Researcher: The target is a CENP-V/GFA domain-containing protein from Alphaproteobacteria: MTYRLSGACHCGTIGLELALPRPPEEEVVGACQCSFCRKHNARTVSDPRASARLVVHDPAELQRYRFGLSASEVVLCRRCGVYVAMLMREGDKAWTTINIDALDERARFTGLAEPRDFSGEALEGRRERRKARWTPTELVGWPEEGG

The starting minibinder is: DKKELKEKKKILKKMKKILKKVKKSDLLSDESAELRRQIYRQMDKIKRGESSIKEDKKALKKIGKLSKKLIKLN

In silico complex, binder last:
Amino acid sequence: MTYRLSGACHCGTIGLELALPRPPEEEVVGACQCSFCRKHNARTVSDPRASARLVVHDPAELQRYRFGLSASEVVLCRRCGVYVAMLMREGDKAWTTINIDALDERARFTGLAEPRDFSGEALEGRRERRKARWTPTELVGWPEEGG
Amino acid sequence: DKKELKEKKKILKKMKKILKKVKKSDLLSDESAELRRQIYRQMDKIKRGESSIKEDKKALKKIGKLSKKLIKLN
């Protein structure tokens, strides 16, 4: 059974669709402990058997942010400031872990947040773990080049 | 078919016009932000072919009514 959820940043410019293989109540809730995520107190969801769409309705309002040694980037709306997802890209493929609170159905994610600390991982190990755990994601309306 | 695609393009054009008016009238209210999110979501559904012409016309009427109410209050 497929559970279809919708979300967006506050002003709607960055849209989000998520199709889960299980009810949101059964999904594992992550609490990344990196320096960025600690400042957001974000709850995240990722599921390798799910699928997501991350839609940019106005490319000028897409804000991407990278820090440290991370191969991923933070996806924010430049207009309203809402953090939507962490994104890793490789070729034509993309994977995300999604800020649950950007979803309309956010209250259905009732799992206890599990702290996550991966500071000891080498870069290649991080990429393989994310490919295995994060949500396969379609990017729609994204700028072609690196920015 | 080609007739259906033409009708969907007309509806999308009208939704874009409404979106433009909503963005000009009031960027600070929660009601404006919610209406913008609804318009963007409906436009995406139409582009993907996930809704019928009947559903698209109904959504356009609803969005139009909400936008007129929002604009008159501001």

Modeller: All structures and outcomes here are computed predictions, and none has been confirmed by experiment.

Researcher: Would you expect K23I/Y40F/R48A/S67Y to loosen this binder's hold on the target?

Modeller: Yes, the predicted hold loosens. The swaps span all three binder helices, but neither the starting design nor this mutant can be placed reliably on the target, so contacts cannot explain the loss.

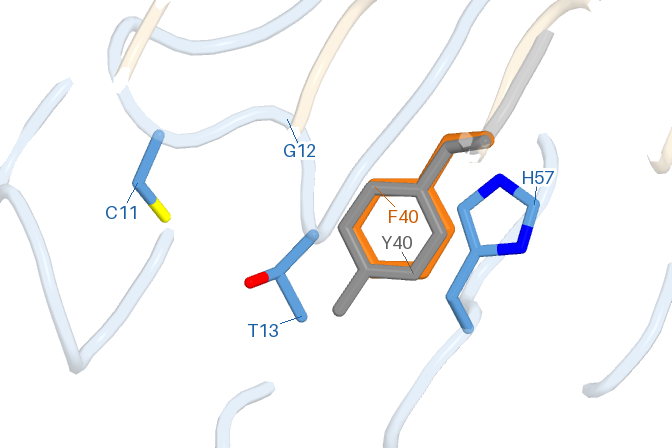
Y40F near target G12, T13 and H57, with the old side chain gray, the new one orange and target residues blue. Only one of the repeated predictions is pictured each time, with dashes for its possible hydrogen bonds; the discussion ignores those that don't recur across predictions.

Researcher: Describe how R37Y/D44E/R48Y binds compared with the starting design.

Modeller: It is predicted to bind more weakly. Helix 2 trades two arginines for tyrosines and lengthens an acid, again without a trustworthy pose to interpret. The start remains the baseline.

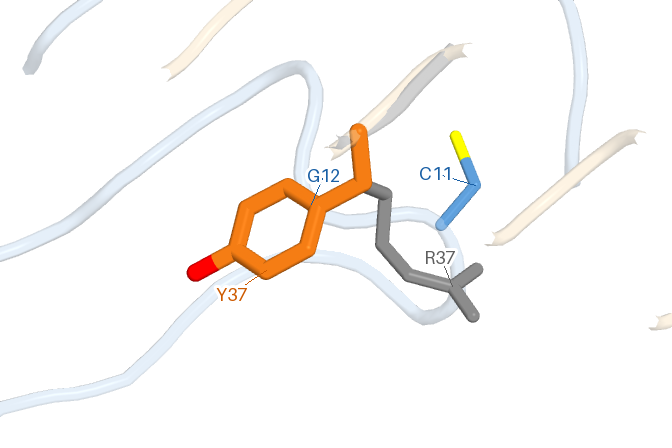
R37Y near target C11 and G12, with the old binder laid onto the new pose.

Researcher: What's L27I/I53V likely to do to binding?

Modeller: Enhance it greatly, the predictions say, and this becomes the baseline. The binder now has a defined pose, with its loop residue I27 resting against target C11 and R79. Its V53, in helix 3, makes no lasting contact. Isoleucine's branching near the backbone may suit that patch better than leucine's shape, though neither swap is tested alone.

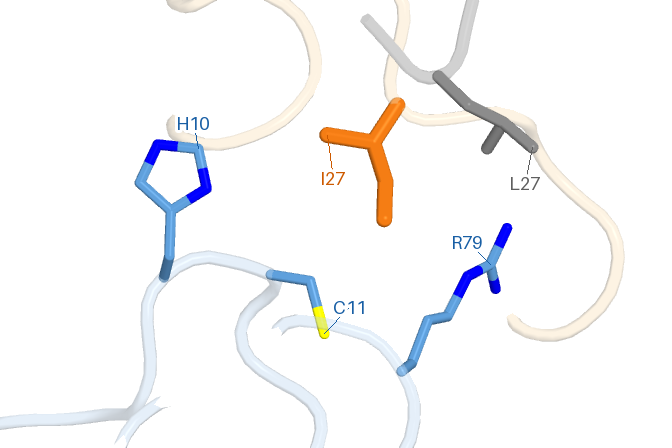
L27I beside target H10, C11 and R79.

Researcher: Would you expect K23N/Y40F/D44T to loosen the hold?

Modeller: Yes, it is predicted to loosen. In helix 1, N23 adds a hydrogen bond to the target's H57 backbone, while F40 in helix 2 keeps tyrosine's packing. Binder T44 hydrogen-bonds to target H57 but gives up aspartate's salt bridge to target R53 and contact with V55. Those losses may outweigh the gains.

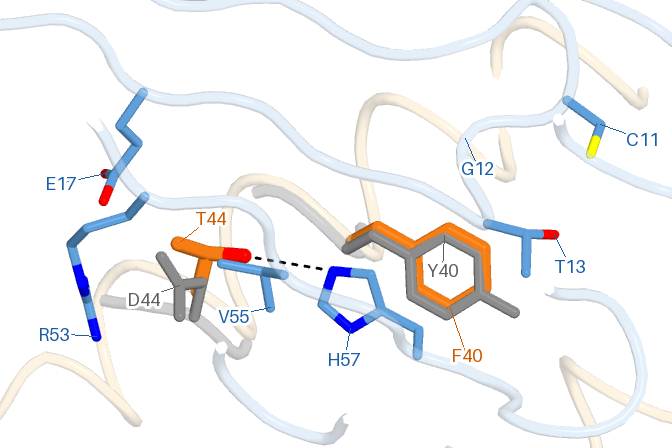
Y40F/D44T among target G12, T13, R53, V55 and H57.

Researcher: How does K23N/S25L/R48A bind compared with the baseline?

Modeller: Far more weakly, as modelled, with no reliable pose. In the baseline, the binder's loop residue S25 makes a backbone hydrogen bond to target R79, and its R48 leans on target R53. A bulkier loop residue or the shortened side chain at 48 could undermine those contacts.

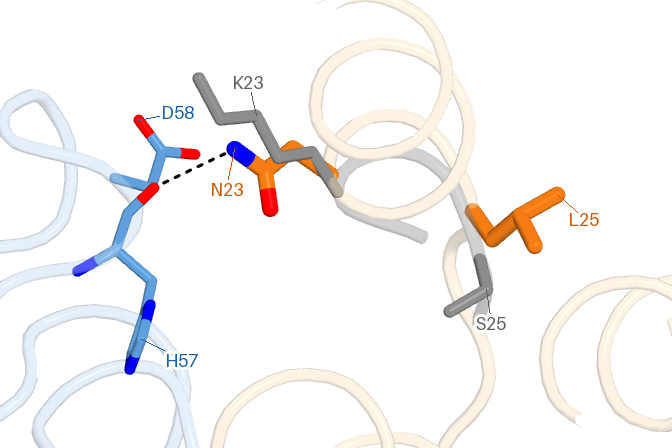
K23N/S25L near target H57 and D58.

Researcher: What's L19Q/K47M/S51M likely to do?

Modeller: It is expected to enhance binding, and all three swaps carry forward. In helix 1, leucine only grazed target H57, whereas Q19 hydrogen-bonds to its backbone. Binder M47 brushes target R53, V55, H57 and V140, where an uncharged chain plausibly fits better than lysine. Binder M51, in a loop, has no steady partner.

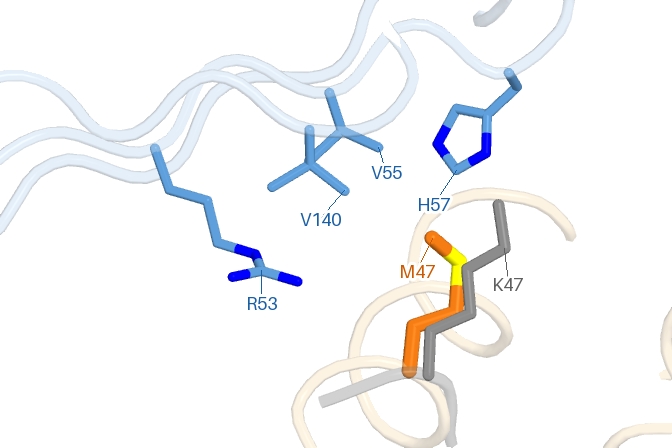
K47M beside target R53, V55, H57 and V140.

Researcher: Would you expect I27D/Y40H/R41L/M47D to loosen the hold?

Modeller: Yes, the predicted hold loosens sharply, and the pose becomes uncertain. Aspartates replace nonpolar side chains facing target C11 and V55. Leucine cannot keep binder R41's salt bridge to target D104, and histidine shrinks the ring lying against target G12, T13 and H57. Any of these could contribute.

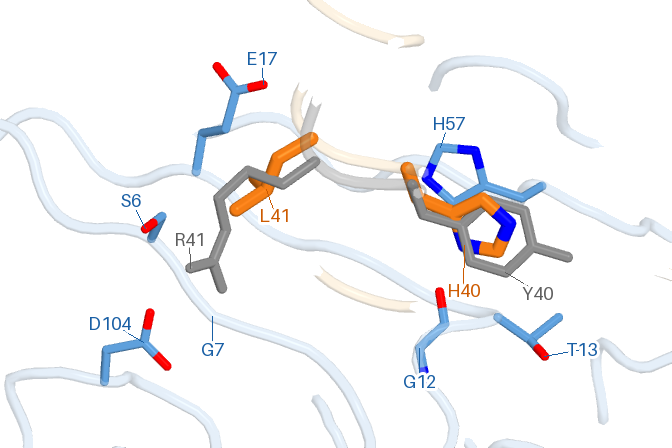
Y40H/R41L near target S6, G12, T13, H57 and D104.

Researcher: Describe how Q19E/A33Y binds relative to the baseline.

Modeller: Its computed binding is much weaker. Binder E19 lacks glutamine's amide donor and loses the hydrogen bond to the target's H57 backbone. In helix 2, Y33 presses against target H10, but binder S25 and I27 lose their contacts with target R79, suggesting that the large ring displaces the loop.

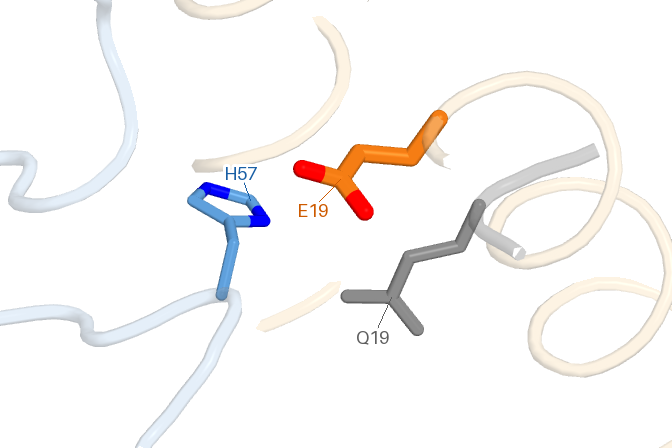
Q19E beside target H57.

Researcher: What's K23N/L28P/Y40F/K57E likely to do to binding?

Modeller: Enhance it, by prediction, making this the new baseline. Binder N23 adds a hydrogen bond to the target's H57 backbone, while binder Q19 shifts to that histidine's side chain. Binder F40 keeps the same partners, and M47 settles against target V55. The binder's P28 and E57 make no steady contact, though proline may stiffen the loop. K23N/Y40F lost earlier alongside D44T, which casts suspicion on D44T, although the backgrounds differ.

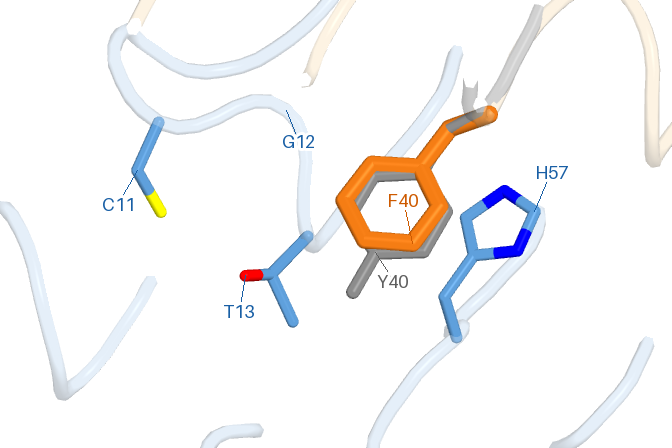
Y40F against target C11, G12, T13 and H57.

Researcher: Would you expect Q19V/S25N to loosen the hold?

Modeller: Yes, the modelled hold is far looser. Valine cannot hydrogen-bond to target H57 as glutamine did, and binder N25 loses the backbone bond to target R79. Binder I27 also slips off target C11. A new salt bridge from binder D26 to target R79 apparently cannot compensate.

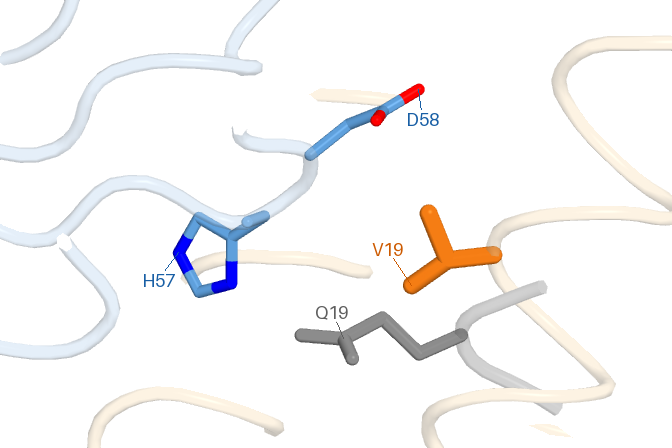
Q19V near target H57 and D58.

Researcher: How does N23L/D30I/D44W compare with the baseline?

Modeller: It is predicted to bind much more weakly. Binder W44 spreads across target E17, R53, V55 and V140 but forfeits the salt bridge to R53. Binder L23 loses the bond to the target's H57 backbone, and I30 gives up a faint contact with target H10. Added bulk seems a poor substitute for those polar pairings.

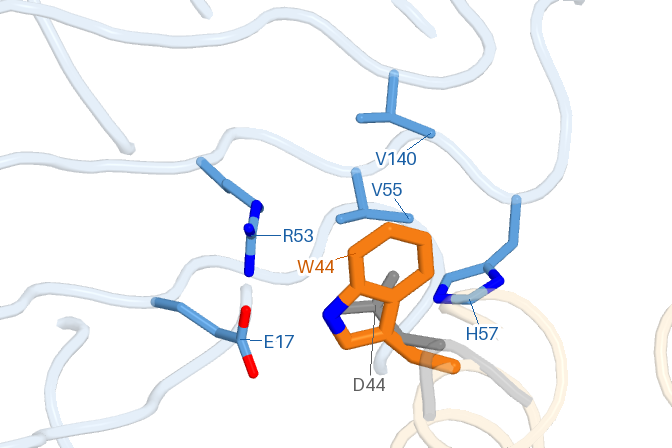
D44W among target E17, R53, V55, H57 and V140.

Researcher: What's R41K/M47F likely to do?

Modeller: Diminish binding, according to the prediction. Binder K41 keeps the positive charge and hydrogen-bonds to target S6, but the salt bridge to target D104 disappears, perhaps because lysine lacks arginine's reach. Binder F47 lies against target H57 instead of V55.

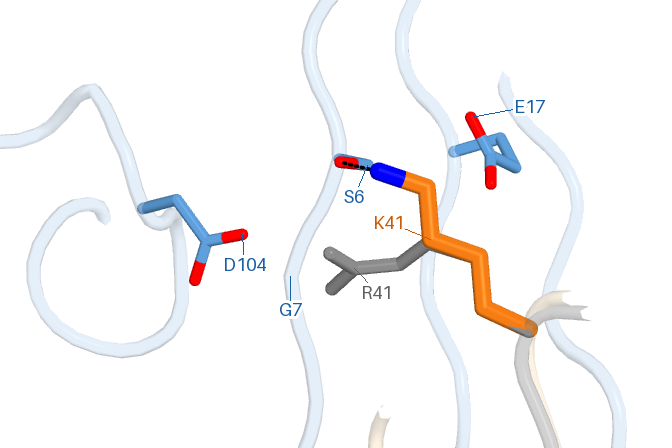
R41K near target S6, G7, E17 and D104.

Researcher: Would you expect E4D/F40Y to loosen the hold?

Modeller: No, the predicted hold is about the same, and the baseline stays. Binder position 4, in helix 1, has no steady target contact with either acid. Both rings at binder position 40 cover target G12, T13 and H57, so the hydroxyl appears to matter little.

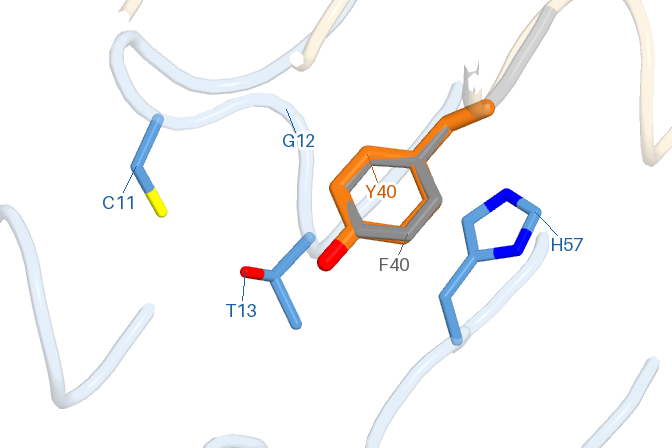
F40Y against target C11, G12, T13 and H57.

Researcher: Describe how N23K/S25Y/I27M binds next to the baseline.

Modeller: Far more weakly, as computed. Binder K23 exchanges the hydrogen bond to the target's H57 backbone for a salt bridge with target D58. The binder's Y25 and M27 keep their predecessors' contacts, while helix 2 changes some packing partners. The contacts do not readily explain so large a drop.

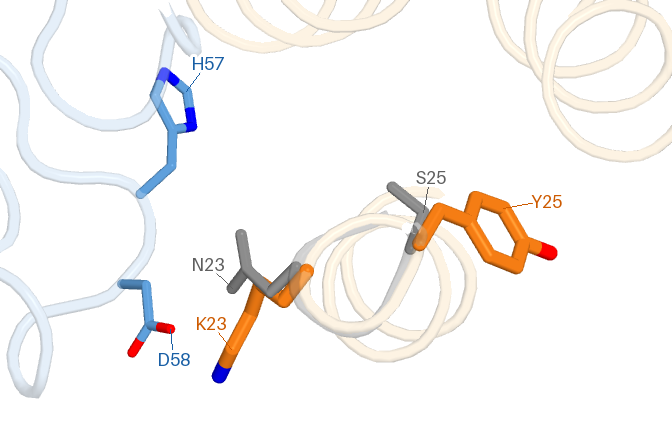
N23K/S25Y near target H57 and D58.

Researcher: What's Q19Y/A33L likely to do to binding?

Modeller: It is expected to diminish it greatly, leaving no dependable pose. Tyrosine replaces the amide that bonded to target H57, and leucine adds bulk where alanine just skimmed target H10. Crowding at either site is plausible but unproven.

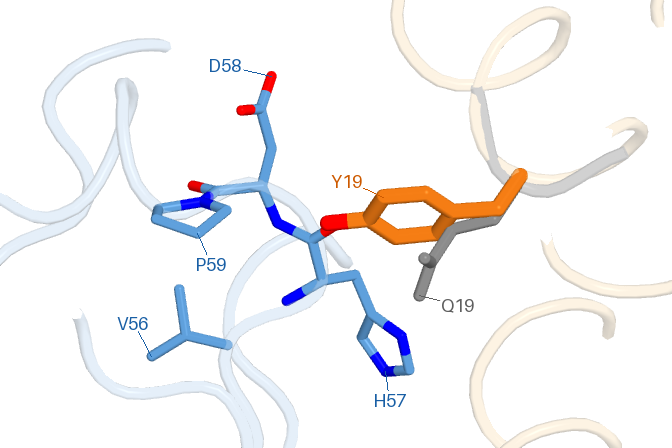
Q19Y near target H57, D58 and P59, with the mutant laid onto the earlier design's pose.

Researcher: Would you expect F40Q/M43Y/R48Q to loosen the hold?

Modeller: Yes, the predicted loss is large, and the binder's placement is unclear. Helix 2 gives up the ring covering target G12, T13 and H57, gains a bulky tyrosine near that histidine, and loses the arginine resting on target R53. Their effects cannot be separated.

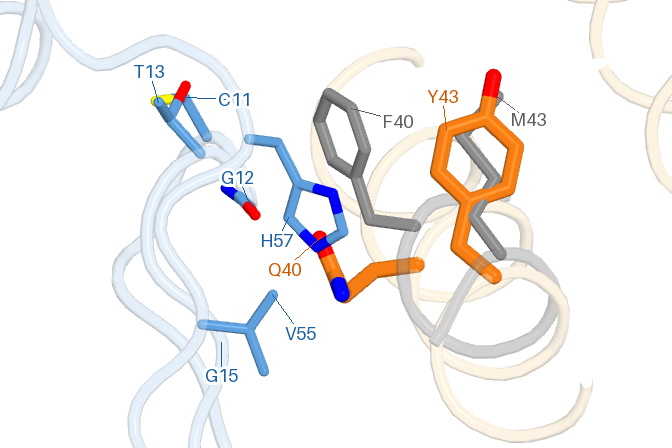
F40Q/M43Y near target G12, T13, V55 and H57, with the mutant laid onto the earlier design's pose.

Researcher: Which design comes out best overall?

Modeller: The one carrying L19Q/K23N/L27I/L28P/Y40F/K47M/S51M/I53V/K57E. It has a confidently modelled interface and is predicted to bind far better than the start: DKKELKEKKKILKKMKKIQKKVNKSDIPSDESAELRRQIFRQMDKIMRGEMSVKEDEKALKKIGKLSKKLIKLN

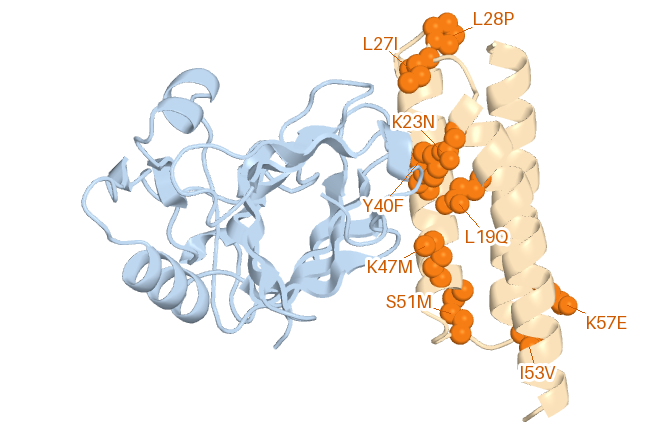
The final complex, with the target pale blue, the binder pale orange and side chains that differ from the start as orange spheres.

Researcher: What does this target want from a binder?

Modeller: The predictions favor amides at binder positions 19 and 23, hydrogen-bonding to the side chain and backbone of target H57. In the binder's loop, they favor a small serine at 25, making a backbone bond to target R79, and isoleucine at 27 against target C11 and R79.

Along binder helix 2, they favor phenylalanine or tyrosine at 40 over target G12, T13 and H57, arginine at 41 for target D104, aspartate at 44 for target R53, and methionine at 47 against target V55. The binder's R36 and R37 hydrogen-bond to the target loop spanning H10 to T13, and its R48 rests on target R53 despite their like charges.

Since the swaps come in groups, each preference is an inference. The predictions argue against breaking either salt bridge, enlarging binder positions 25 or 33, or putting charged or strongly polar side chains at 27 and 40.